What a Small Helical Immunity Protein Asks of an Antibody

An arginine on a helix stands out at this site, because both chains of the starting antibody reach it. Its long, positively charged side chain can pair with an acid, accept packing from a ring, or push away another positive charge. The target is a Rap1a immunity protein domain-containing protein from Rhodocyclaceae, and the binder is an antibody Fv with a heavy and a light chain. Every structure and every effect on binding described here is a computed estimate, and none has been tested in the laboratory.

Target sequence: MHASRSLLPVTFCLVAGLATPGAHGAPTFKVLGFDDMSCQAWIASRDDSEQRTLYLAWMRGVLTGHNYARPAQQVSAISSGTLENFVNRYCSEKPKGDFGEAVLRLADQFSGRNAPITK

Starting antibody: VH: EVKLVESGPELKKPGETVKISCKASGFDFTEGSMNWVKQAPGKGLKWMGWINTDTGEPTYADDFKGRFAFSLETSASTAYLQINNLKNEDTATYFCARPLDFGFGLEYWGQGTTLTVSS VL: DIVMTQAPATLSVTPGDRVSLSCRASQSIDIELYWYQQKSHESPRLLLKYASMLQSGIPSRFSGSGSGSDFTLTINSVEPEDVGMYYCQNFWKPGYTFGGGTKLEIK

The two are predicted to dock like this:
């Protein structure tokens, strides 16, 4: 009966009162992409049509994966021009960002969710 | 609530300088861009350019390279439009505007600042 | 750069009419077309994104169609409060471009 002390419950109650709101605990996931996913790499690929084509193909793969995982919230076919325009805008506003994040934001916008997929 | 509040009306003479402010509230000022749009009396909307609210780097439309300067006061969540060497053709209403998140539609507009330049 | 041409310049209608406003781009802009309403002495208001995505709070009598270079804003049954200017806009190859506008007025 005398086993463990009550070292757990009381401490947790006091800390919970100051927690930041909006923390969803969304699962993290691995991005299976290129070694360099930076906006700088995206911008540099403007003059490298083979690399740009690989980036665009990868982004279409991400959107296809989204549609497979969430068939009720699919992204319709989007031209390469629309993809490029969106990523160019994202990277111009967030030059230290990753273009993989831009594709996730595009999926949010075009699926009608307007919220981060992983959050 | 997202709001853009511009400075009040201006009455100026040719050759003078004006500085119009746009104070933002209800969102993270540093995430995106601030656009400036000119509307001459009885005329349509003309995009003047934008400023990256993180880096402070401005981009000007061709017709607005020269006498026009965009700047920021990040600590006050405020963007500025300065017009030097004012001309009669600068008489217009000037709007600040920005998109929501990463879309390209200008969802948020200031109320407009009316500038009158007359001799 | 891209030129946006709107027609007609002025449209005079009777309340209840179904009306269509045209916007043409000088080259293909895919679906990168946005519609705005500006009432007298007000700021512009975004109506539609991506040619056809109706914004929250906009009455369902507004709709948009088109892709490529030819776009249409339709008002299913015009109401007196719809009087004002209507602008199309694109964002293509890093800039915003507005059309010249269509004035909608009631007879």
């Amino acid at each position: 009966m005398h086993a463990s002390r009550s070292l757990l419950p009381v401490t947790f109650c006091l800390v919970a009162g100051l927690a930041t709101p909006g923390a969803h605990g969304a699962p993290t996931f691995k991005v299976l992409g290129f070694d360099d996913m930076s906006c700088q790499a995206w911008i540099a690929s403007r003059d490298d049509s083979e690399q740009r084509t690989l980036y665009l193909a990868w982004m279409r793969g991400v959107l296809t994966g989204h549609n497979y995982a969430r068939p009720a919230q699919q992204v319709s076919a989007i031209s390469s021009g629309t993809l490029e325009n969106f990523v160019n805008r994202y990277c111009s506003e967030k030059p230290k960002g990753d273009f993989g994040e831009a594709v996730l934001r595009l999926a949010d916008q075009f699926s009608g969710r307007n919220a981060p997929i992983t959050k | 609530e997202v709001k853009l509040v511009e400075s009040g009306p201006e009455l100026k003479k040719p050759g003078e300088t004006v500085k119009i402010s746009c104070k933002a509230s209800g969102f993270d000022f540093t995430e995106g861009s601030m656009n400036w749009v000119k509307q001459a009396p009885g005329k349509g909307l003309k995009w003047m350019g934008w400023i990256n609210t993180d880096t402070g780097e401005p981009t000007y439309a061709d017709d607005f390279k020269g006498r026009f300067a965009f700047s920021l006061e990040t600590s006050a969540s405020t963007a500025y439009l300065q017009i030097n060497n004012l001309k009669n053709e600068d008489t217009a209403t000037y709007f600040c505007a920005r998109p929501l998140d990463f879309g390209f539609g200008l969802e948020y507009w200031g109320q407009g600042t009316t500038l009158t330049v007359s001799s | 750069d891209i030129v946006m041409t709107q027609a007609p310049a002025t449209l005079s209608v009777t309340p209840g009419d179904r009306v269509s406003l045209s916007c043409r781009a000088s080259q293909s802009i895919d679906i990168e077309l946005y519609w705005y309403q500006q009432k007298s002495h007000e700021s512009p208001r975004l109506l539609l994104k991506y040619a056809s995505m109706l914004q929250s709070g906009i009455p369902s009598r507004f709709s948009g169609s088109g892709s490529g270079s030819d776009f249409t804003l339709t008002i299913n049954s015009v109401e007196p409060e719809d009087v004002g200017m209507y602008y199309c806009q694109n964002f293509w190859k890093p800039g915003y471009t507005f059309g010249g506008g269509t004035k909608l007025e009631i007879k």

Residues are numbered sequentially along each chain. The arginine is target Arg89. Around it lie target Asn85, Phe86, Tyr90 and Glu93, with Lys94 and Lys96 at one side and Gln109 and Phe110 at another. Each mutant below is compared with the parent, meaning the best design so far.

Q: Heavy Phe102, in CDR-H3, packs on target Tyr90, Lys94 and Arg105. What does the edit phenylalanine 102 to glutamate do?

A: The mutant is predicted to bind more weakly, so the parent stays. The model finds no settled position for Glu102, and its new contacts cannot be read. A likely reason is that a charged side chain gives up the nonpolar packing of the ring, even with two positive target residues nearby.

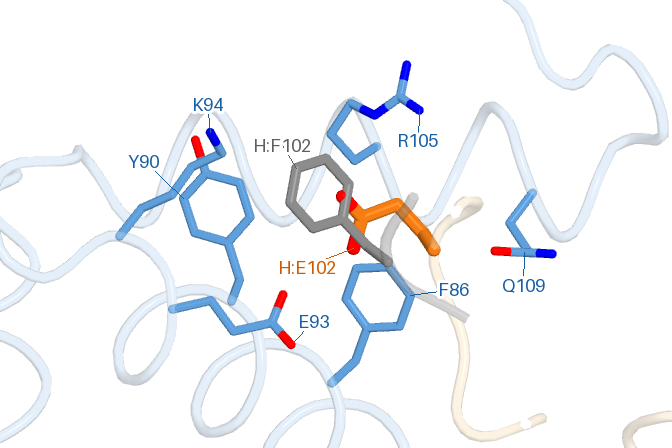
Heavy phenylalanine 102 to glutamate, laid onto the parent's pose, with the old side chain gray, the new one orange, and target residues including Tyr90, Lys94 and Arg105 blue. Each close-up shows one of several predicted models, with close polar atoms joined by dashes; some don't hold up in repeat predictions, and the text doesn't count them.

Q: Two edits come together: heavy glutamate 31 to alanine and heavy phenylalanine 102 to tyrosine. Glu31, in CDR-H1, forms a salt bridge with target Lys94, while Phe102 packs as before. Does losing the salt bridge show?

A: Barely, if at all: the pair is predicted to be tolerated, with affinity about level, and the parent is kept. Ala31 has no steady contact with the target. Tyr102 keeps the packing on Tyr90, Lys94 and Arg105 and adds Glu93. Perhaps the retained ring offsets the lost charge pair, but the two effects cannot be separated.

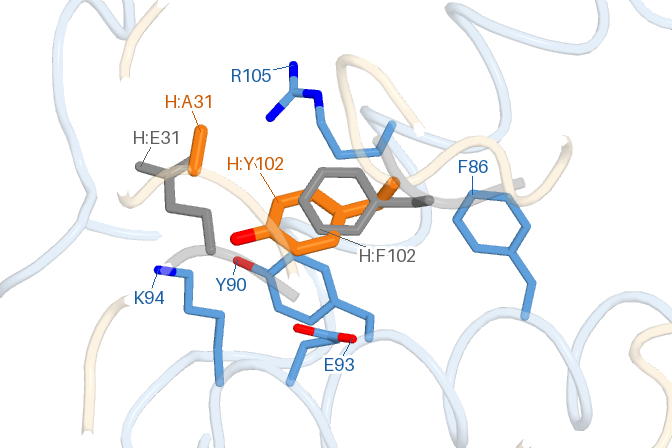
Heavy phenylalanine 102 to tyrosine and glutamate 31 to alanine, near target Tyr90, Glu93, Lys94 and Arg105.

Q: Now heavy phenylalanine 102 to tyrosine is joined by light tyrosine 50 to phenylalanine. Light Tyr50, in CDR-L2, packs on target Phe110. How does this pair fare?

A: Predicted affinity is lower, and the parent remains. Neither new side chain has a dependable modeled position. Since Tyr102 also occurs in the tolerated mutant above, suspicion falls on the loss of the light-chain hydroxyl, though no mutant tests that edit alone.

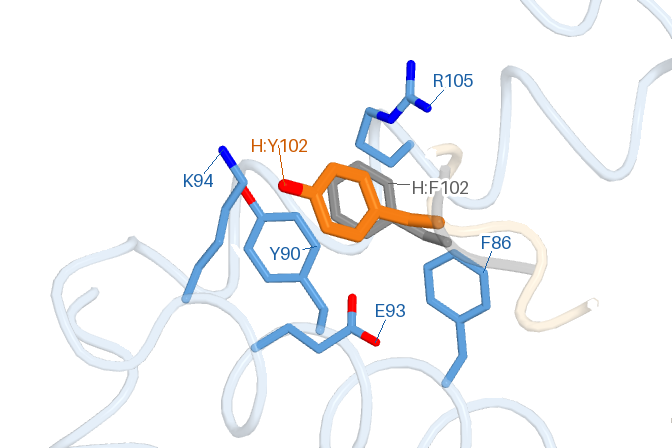
Heavy phenylalanine 102 to tyrosine, near target Tyr90, Glu93, Lys94 and Arg105.

Q: Light Asp30, in CDR-L1, hydrogen-bonds to target Ser79 and Thr82. What follows from aspartate 30 to glutamate?

A: The edit is predicted to be neutral, and the parent is unchanged. Glu30 keeps both hydrogen bonds and adds one to the backbone of Thr82. The same acidic group on a slightly longer chain probably does much the same job.

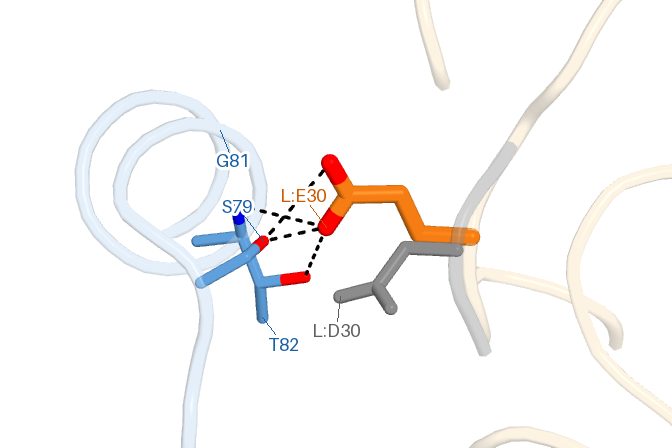
Light aspartate 30 to glutamate, with target Ser79, Gly81 and Thr82.

Q: Light Glu32, also in CDR-L1, only grazes target Thr82 and Asn85. Does glutamate 32 to aspartate improve matters?

A: Not noticeably: predicted affinity stays about the same, and the parent carries on. Asp32 is modeled with a hydrogen bond to Asn85 and a salt bridge with Arg89. The contacts look richer, yet they do not explain why no gain is predicted.

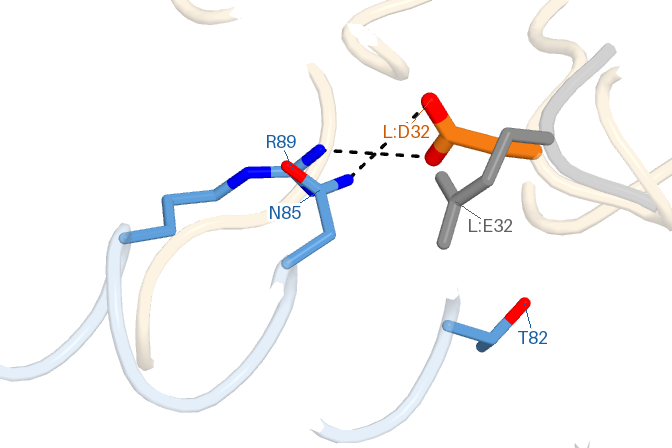
Light glutamate 32 to aspartate, with target Thr82, Asn85 and Arg89.

Q: Three heavy-chain edits arrive at once: glycine 32 to proline, aspartate 54 to arginine and phenylalanine 102 to arginine. Gly32 touches target Glu93 only lightly, Asp54 in CDR-H2 has no steady contact, and Phe102 packs on Tyr90, Lys94 and Arg105. What is the combined effect?

A: The trio is predicted to be damaging, and the parent holds. None of the three new residues has a reliable placement. Arg102 would bring positive charge toward Lys94 and Arg105, which may contribute, but the blame cannot be divided among the edits.

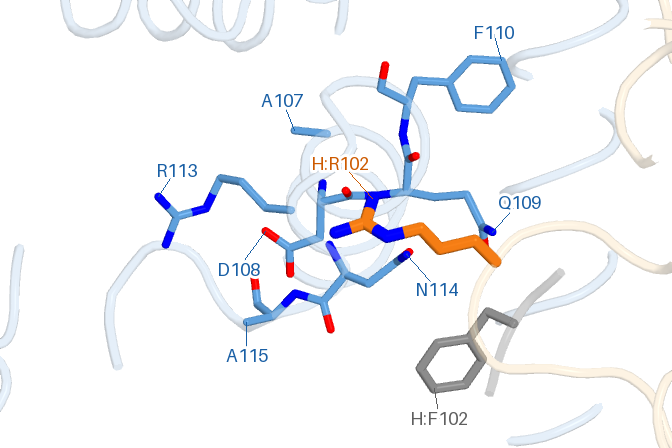
Heavy phenylalanine 102 to arginine, laid onto the parent's pose, with target residues including Asp108, Gln109, Arg113 and Asn114.

Q: Light Glu32 still makes only slight contact with Thr82 and Asn85. What if glutamate 32 becomes arginine?

A: This mutant is predicted to bind more weakly, so the parent is retained. Arg32 has no trustworthy modeled position. Repulsion is a reasonable inference, because target Arg89 lies within reach of an acid at this position and would face a like charge instead.

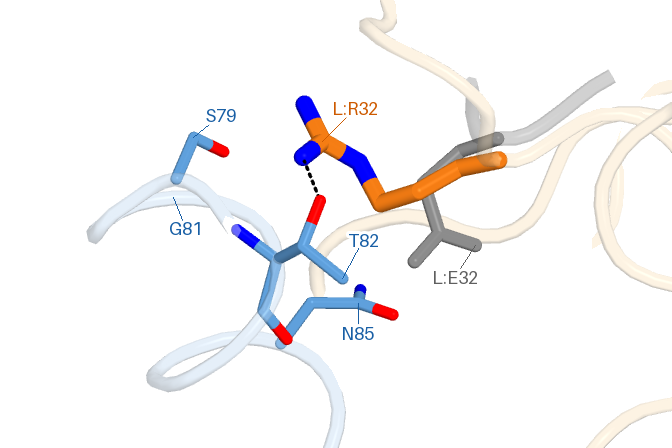
Light glutamate 32 to arginine, with target Ser79, Gly81, Thr82 and Asn85.

Q: Heavy Asn52, in CDR-H2, hydrogen-bonds to the backbone of target Ser92 and Glu93; light Asp30 hydrogen-bonds to Ser79 and Thr82. The edits are heavy asparagine 52 to lysine and light aspartate 30 to leucine. Can the interface absorb both?

A: The prediction says no: affinity drops, and the parent stays in place. Neither replacement settles in the model. Leucine's side chain cannot form hydrogen bonds like those of Asp30, which may explain part of the loss; the share due to Lys52 is unknown.

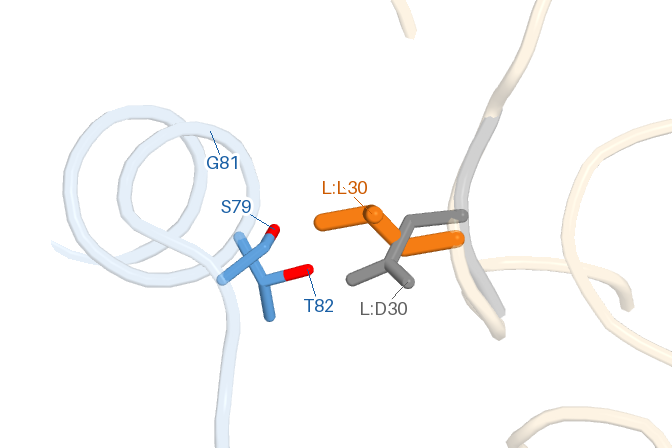
Light aspartate 30 to leucine, laid onto the parent's pose, with target Ser79, Gly81 and Thr82.

Q: Next come heavy glycine 32 to alanine and heavy proline 99 to arginine. Gly32 lightly touches target Glu93, and Pro99, in CDR-H3, lightly touches Arg89. Do these edges matter?

A: They seem to. The pair is predicted to bind more weakly, and the parent survives. No clear contacts can be read for either new residue. Arg99 may set one positive charge against another at Arg89, but Ala32 could also contribute.

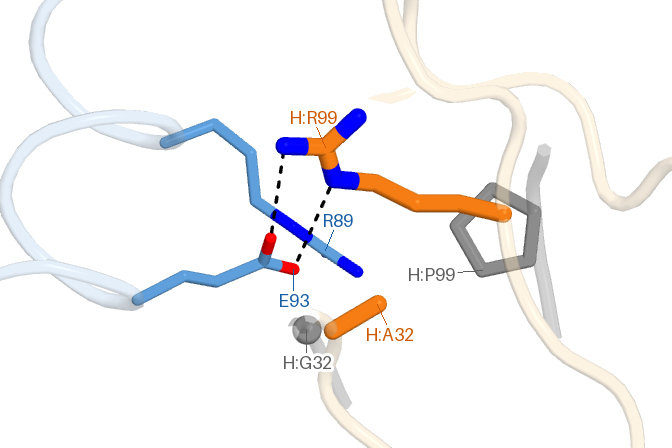
Heavy proline 99 to arginine and glycine 32 to alanine, with target Arg89 and Glu93.

Q: Three edits are combined: heavy asparagine 52 to valine, heavy phenylalanine 104 to tyrosine and light aspartate 30 to glutamate. Asn52 and Asp30 make the hydrogen bonds already described, and Phe104, in CDR-H3, packs on target Asn85, Phe86 and Arg89. Where does this land?

A: It is predicted to bind more tightly and becomes the parent. Val52 packs on Glu93, while Tyr104 packs on Phe86, Arg89 and Tyr90. Glu30 keeps its hydrogen bonds and also packs on Gly81, and the unchanged light Glu32 now packs on Asn85. Because Glu30 alone is predicted to be neutral, the gain may owe more to the heavy-chain edits or to the combination.

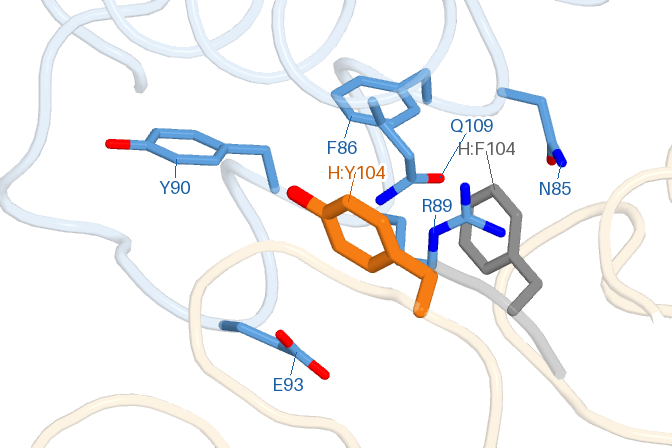
Heavy phenylalanine 104 to tyrosine, with target residues including Phe86, Arg89 and Tyr90.

Q: In this parent, heavy Asp54 barely reaches target Lys96, and light Glu32 now hydrogen-bonds to Asn85 and forms a salt bridge with Arg89. What do heavy aspartate 54 to glutamate and light glutamate 32 to aspartate do together?

A: Predicted affinity is higher, and both edits are carried forward. Glu54 packs on Lys96, and Asp32 keeps the polar contacts to Asn85 and Arg89. Heavy Trp50 gains packing on Glu93 and light Lys49 a hydrogen bond to Gln109, while light Phe91 loses its backbone hydrogen bond to Asn85. The longer acid's reach toward a lysine is a plausible cause, though the edits are not tested separately here.

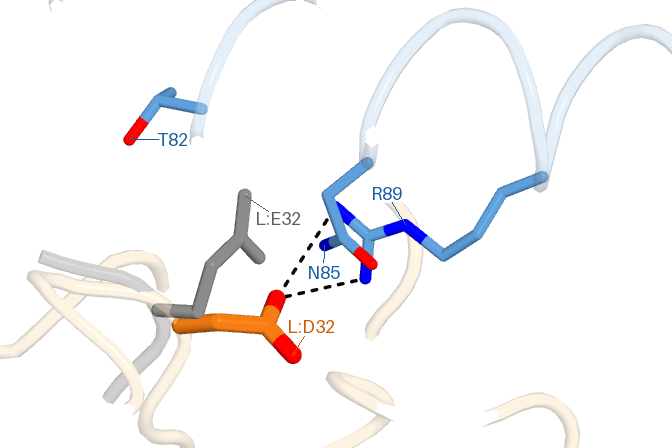
Light glutamate 32 to aspartate, with target Thr82, Asn85 and Arg89.

Q: Heavy Phe102 now packs on target Asn114 instead of its earlier partners. What happens when phenylalanine 102 becomes proline?

A: The mutant is predicted to bind more tightly and takes over as the parent. Pro102 packs on Tyr90, Glu93 and Lys94. Beside it, the backbone of Gly103 hydrogen-bonds to Glu93, and Tyr104 hydrogen-bonds to the backbone of Arg105 and packs on Gln109, though it loses Arg89. A compact, nonpolar residue perhaps lets the neighboring loop residues engage better.

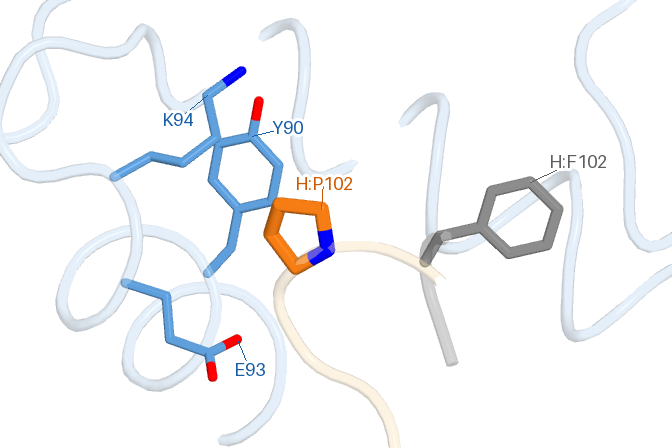
Heavy phenylalanine 102 to proline, with the old binder laid onto the new pose, near target Tyr90, Glu93 and Lys94.

Q: Light Tyr50 packs on target Phe86 and Phe110. Would tyrosine 50 to aspartate serve as well?

A: It is predicted to be damaging, and the parent is kept. Asp50 hydrogen-bonds to Gln109 and packs on Gln109 and Phe110, but contact with Phe86 disappears, as does light Lys49's hydrogen bond to Gln109. A small charged group is probably a poor substitute for a ring beside two phenylalanines.

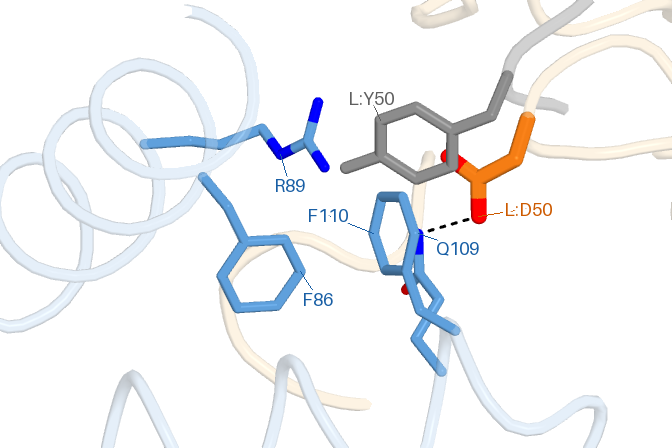
Light tyrosine 50 to aspartate, with target Phe86, Arg89, Gln109 and Phe110.

Q: Heavy Ser33, in CDR-H1, hydrogen-bonds to and packs on target Glu93, and light Met53, in CDR-L2, packs on Phe110. The edits are heavy serine 33 to histidine and light methionine 53 to threonine. Does the larger heavy side chain help?

A: Not in this pairing, which is predicted to bind far more weakly; the parent stands. His33 hydrogen-bonds to Ser92 and its backbone and packs on Ser92 and Glu93. Thr53, however, has no steady contact, and Trp50, Gly103 and Tyr104 of the heavy chain lose contacts with Glu93 or Arg105. Bulk at position 33 may disturb these neighbors, but either edit could be responsible.

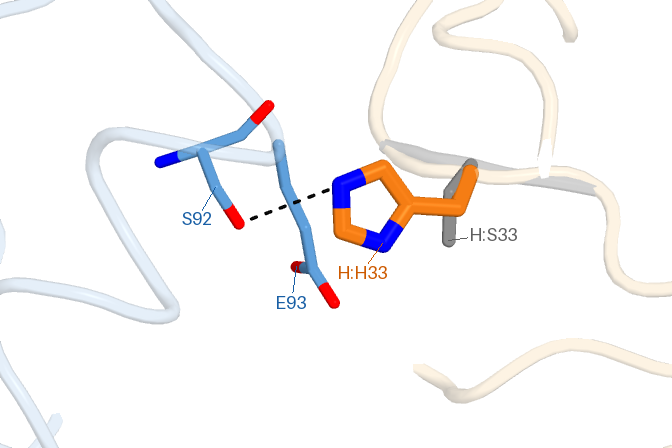
Heavy serine 33 to histidine, with the old binder laid onto the new pose, near target Ser92 and Glu93.

Q: Light Phe91, in CDR-L3, packs on target Arg89. What does phenylalanine 91 to leucine change?

A: The edit is predicted to be advantageous, and the mutant becomes the parent. Leu91 still packs on Arg89 and adds a backbone hydrogen bond to it. Light Tyr50 also hydrogen-bonds to Arg89, light Met53 packs on Gln109 and heavy Glu54 on Lys94; Lys49's bond to Gln109 and Tyr50's packing on Phe86 are lost. The smaller side chain may leave more room around the arginine.

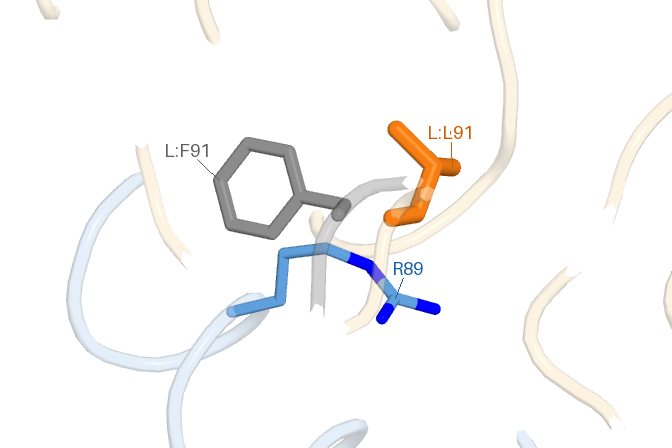
Light phenylalanine 91 to leucine, with target Arg89.

Q: Heavy Asp101, in CDR-H3, packs on target Arg105, while light Gly95, in CDR-L3, has no steady contact. What do heavy aspartate 101 to phenylalanine and light glycine 95 to proline do together?

A: The pair is predicted to bind more tightly and replaces the parent. Phe101 packs on Arg105 and Pro116, and heavy Pro102 regains packing on Glu93. Pro95 still makes no steady contact, and light Tyr34 loses a hydrogen bond to Arg89. The ring's broader nonpolar surface is the likelier source of the gain, though Pro95 is not ruled out.

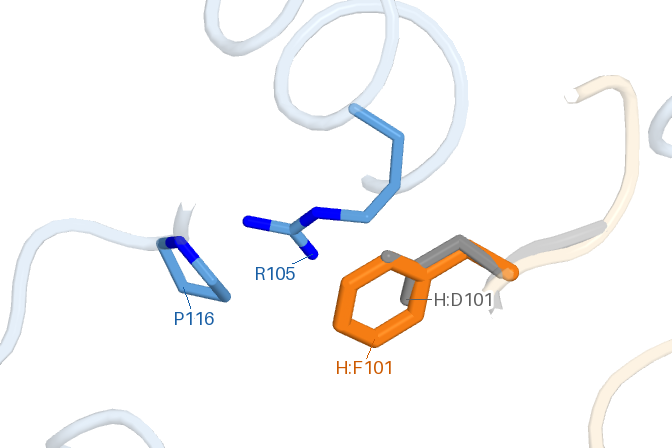
Heavy aspartate 101 to phenylalanine, with the old binder laid onto the new pose, near target Arg105 and Pro116.

This last mutant is the overall best, predicted to bind far more tightly than the starting antibody.

Final design: VH: EVKLVESGPELKKPGETVKISCKASGFDFTEGSMNWVKQAPGKGLKWMGWIVTETGEPTYADDFKGRFAFSLETSASTAYLQINNLKNEDTATYFCARPLFPGYGLEYWGQGTTLTVSS VL: DIVMTQAPATLSVTPGDRVSLSCRASQSIEIDLYWYQQKSHESPRLLLKYASMLQSGIPSRFSGSGSGSDFTLTINSVEPEDVGMYYCQNLWKPPYTFGGGTKLEIK

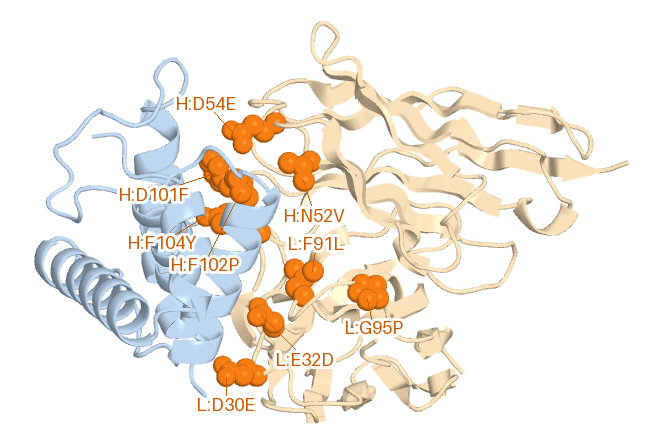
The whole final complex, with the target pale blue, the binder pale orange, and the side chains that differ from the start shown as orange spheres.

What does this target want from a binder? Around target Arg89, the predictions favor an acid at light 32 and leucine at light 91; arginine at light 32 is disfavored. At light 30, an acid suits Ser79 and Thr82, while leucine appears only in a weaker pair. Beside Phe110, light 50 favors tyrosine over aspartate, and keeping light Met53 looks prudent.

On the heavy chain, position 102 favors compact, nonpolar proline. Tyrosine can be tolerated there, but glutamate is disfavored, and arginine appears only in a weaker trio. Tyrosine at 104, touching Phe86, Arg105 and Gln109, and phenylalanine at 101, against Arg105 and Pro116, both belong to improved combinations. So do valine at 52, near Glu93 and Pro95, and glutamate at 54, near Lys94 and Lys96. Serine at 33 fits Glu93, and histidine there is doubtful. The salt bridge from heavy Glu31 to Lys94 is present in the final model, but its value is unproven.

Above all, the predictions advise against placing positive charge near Arg89, and against judging a mutant by its number of contacts alone.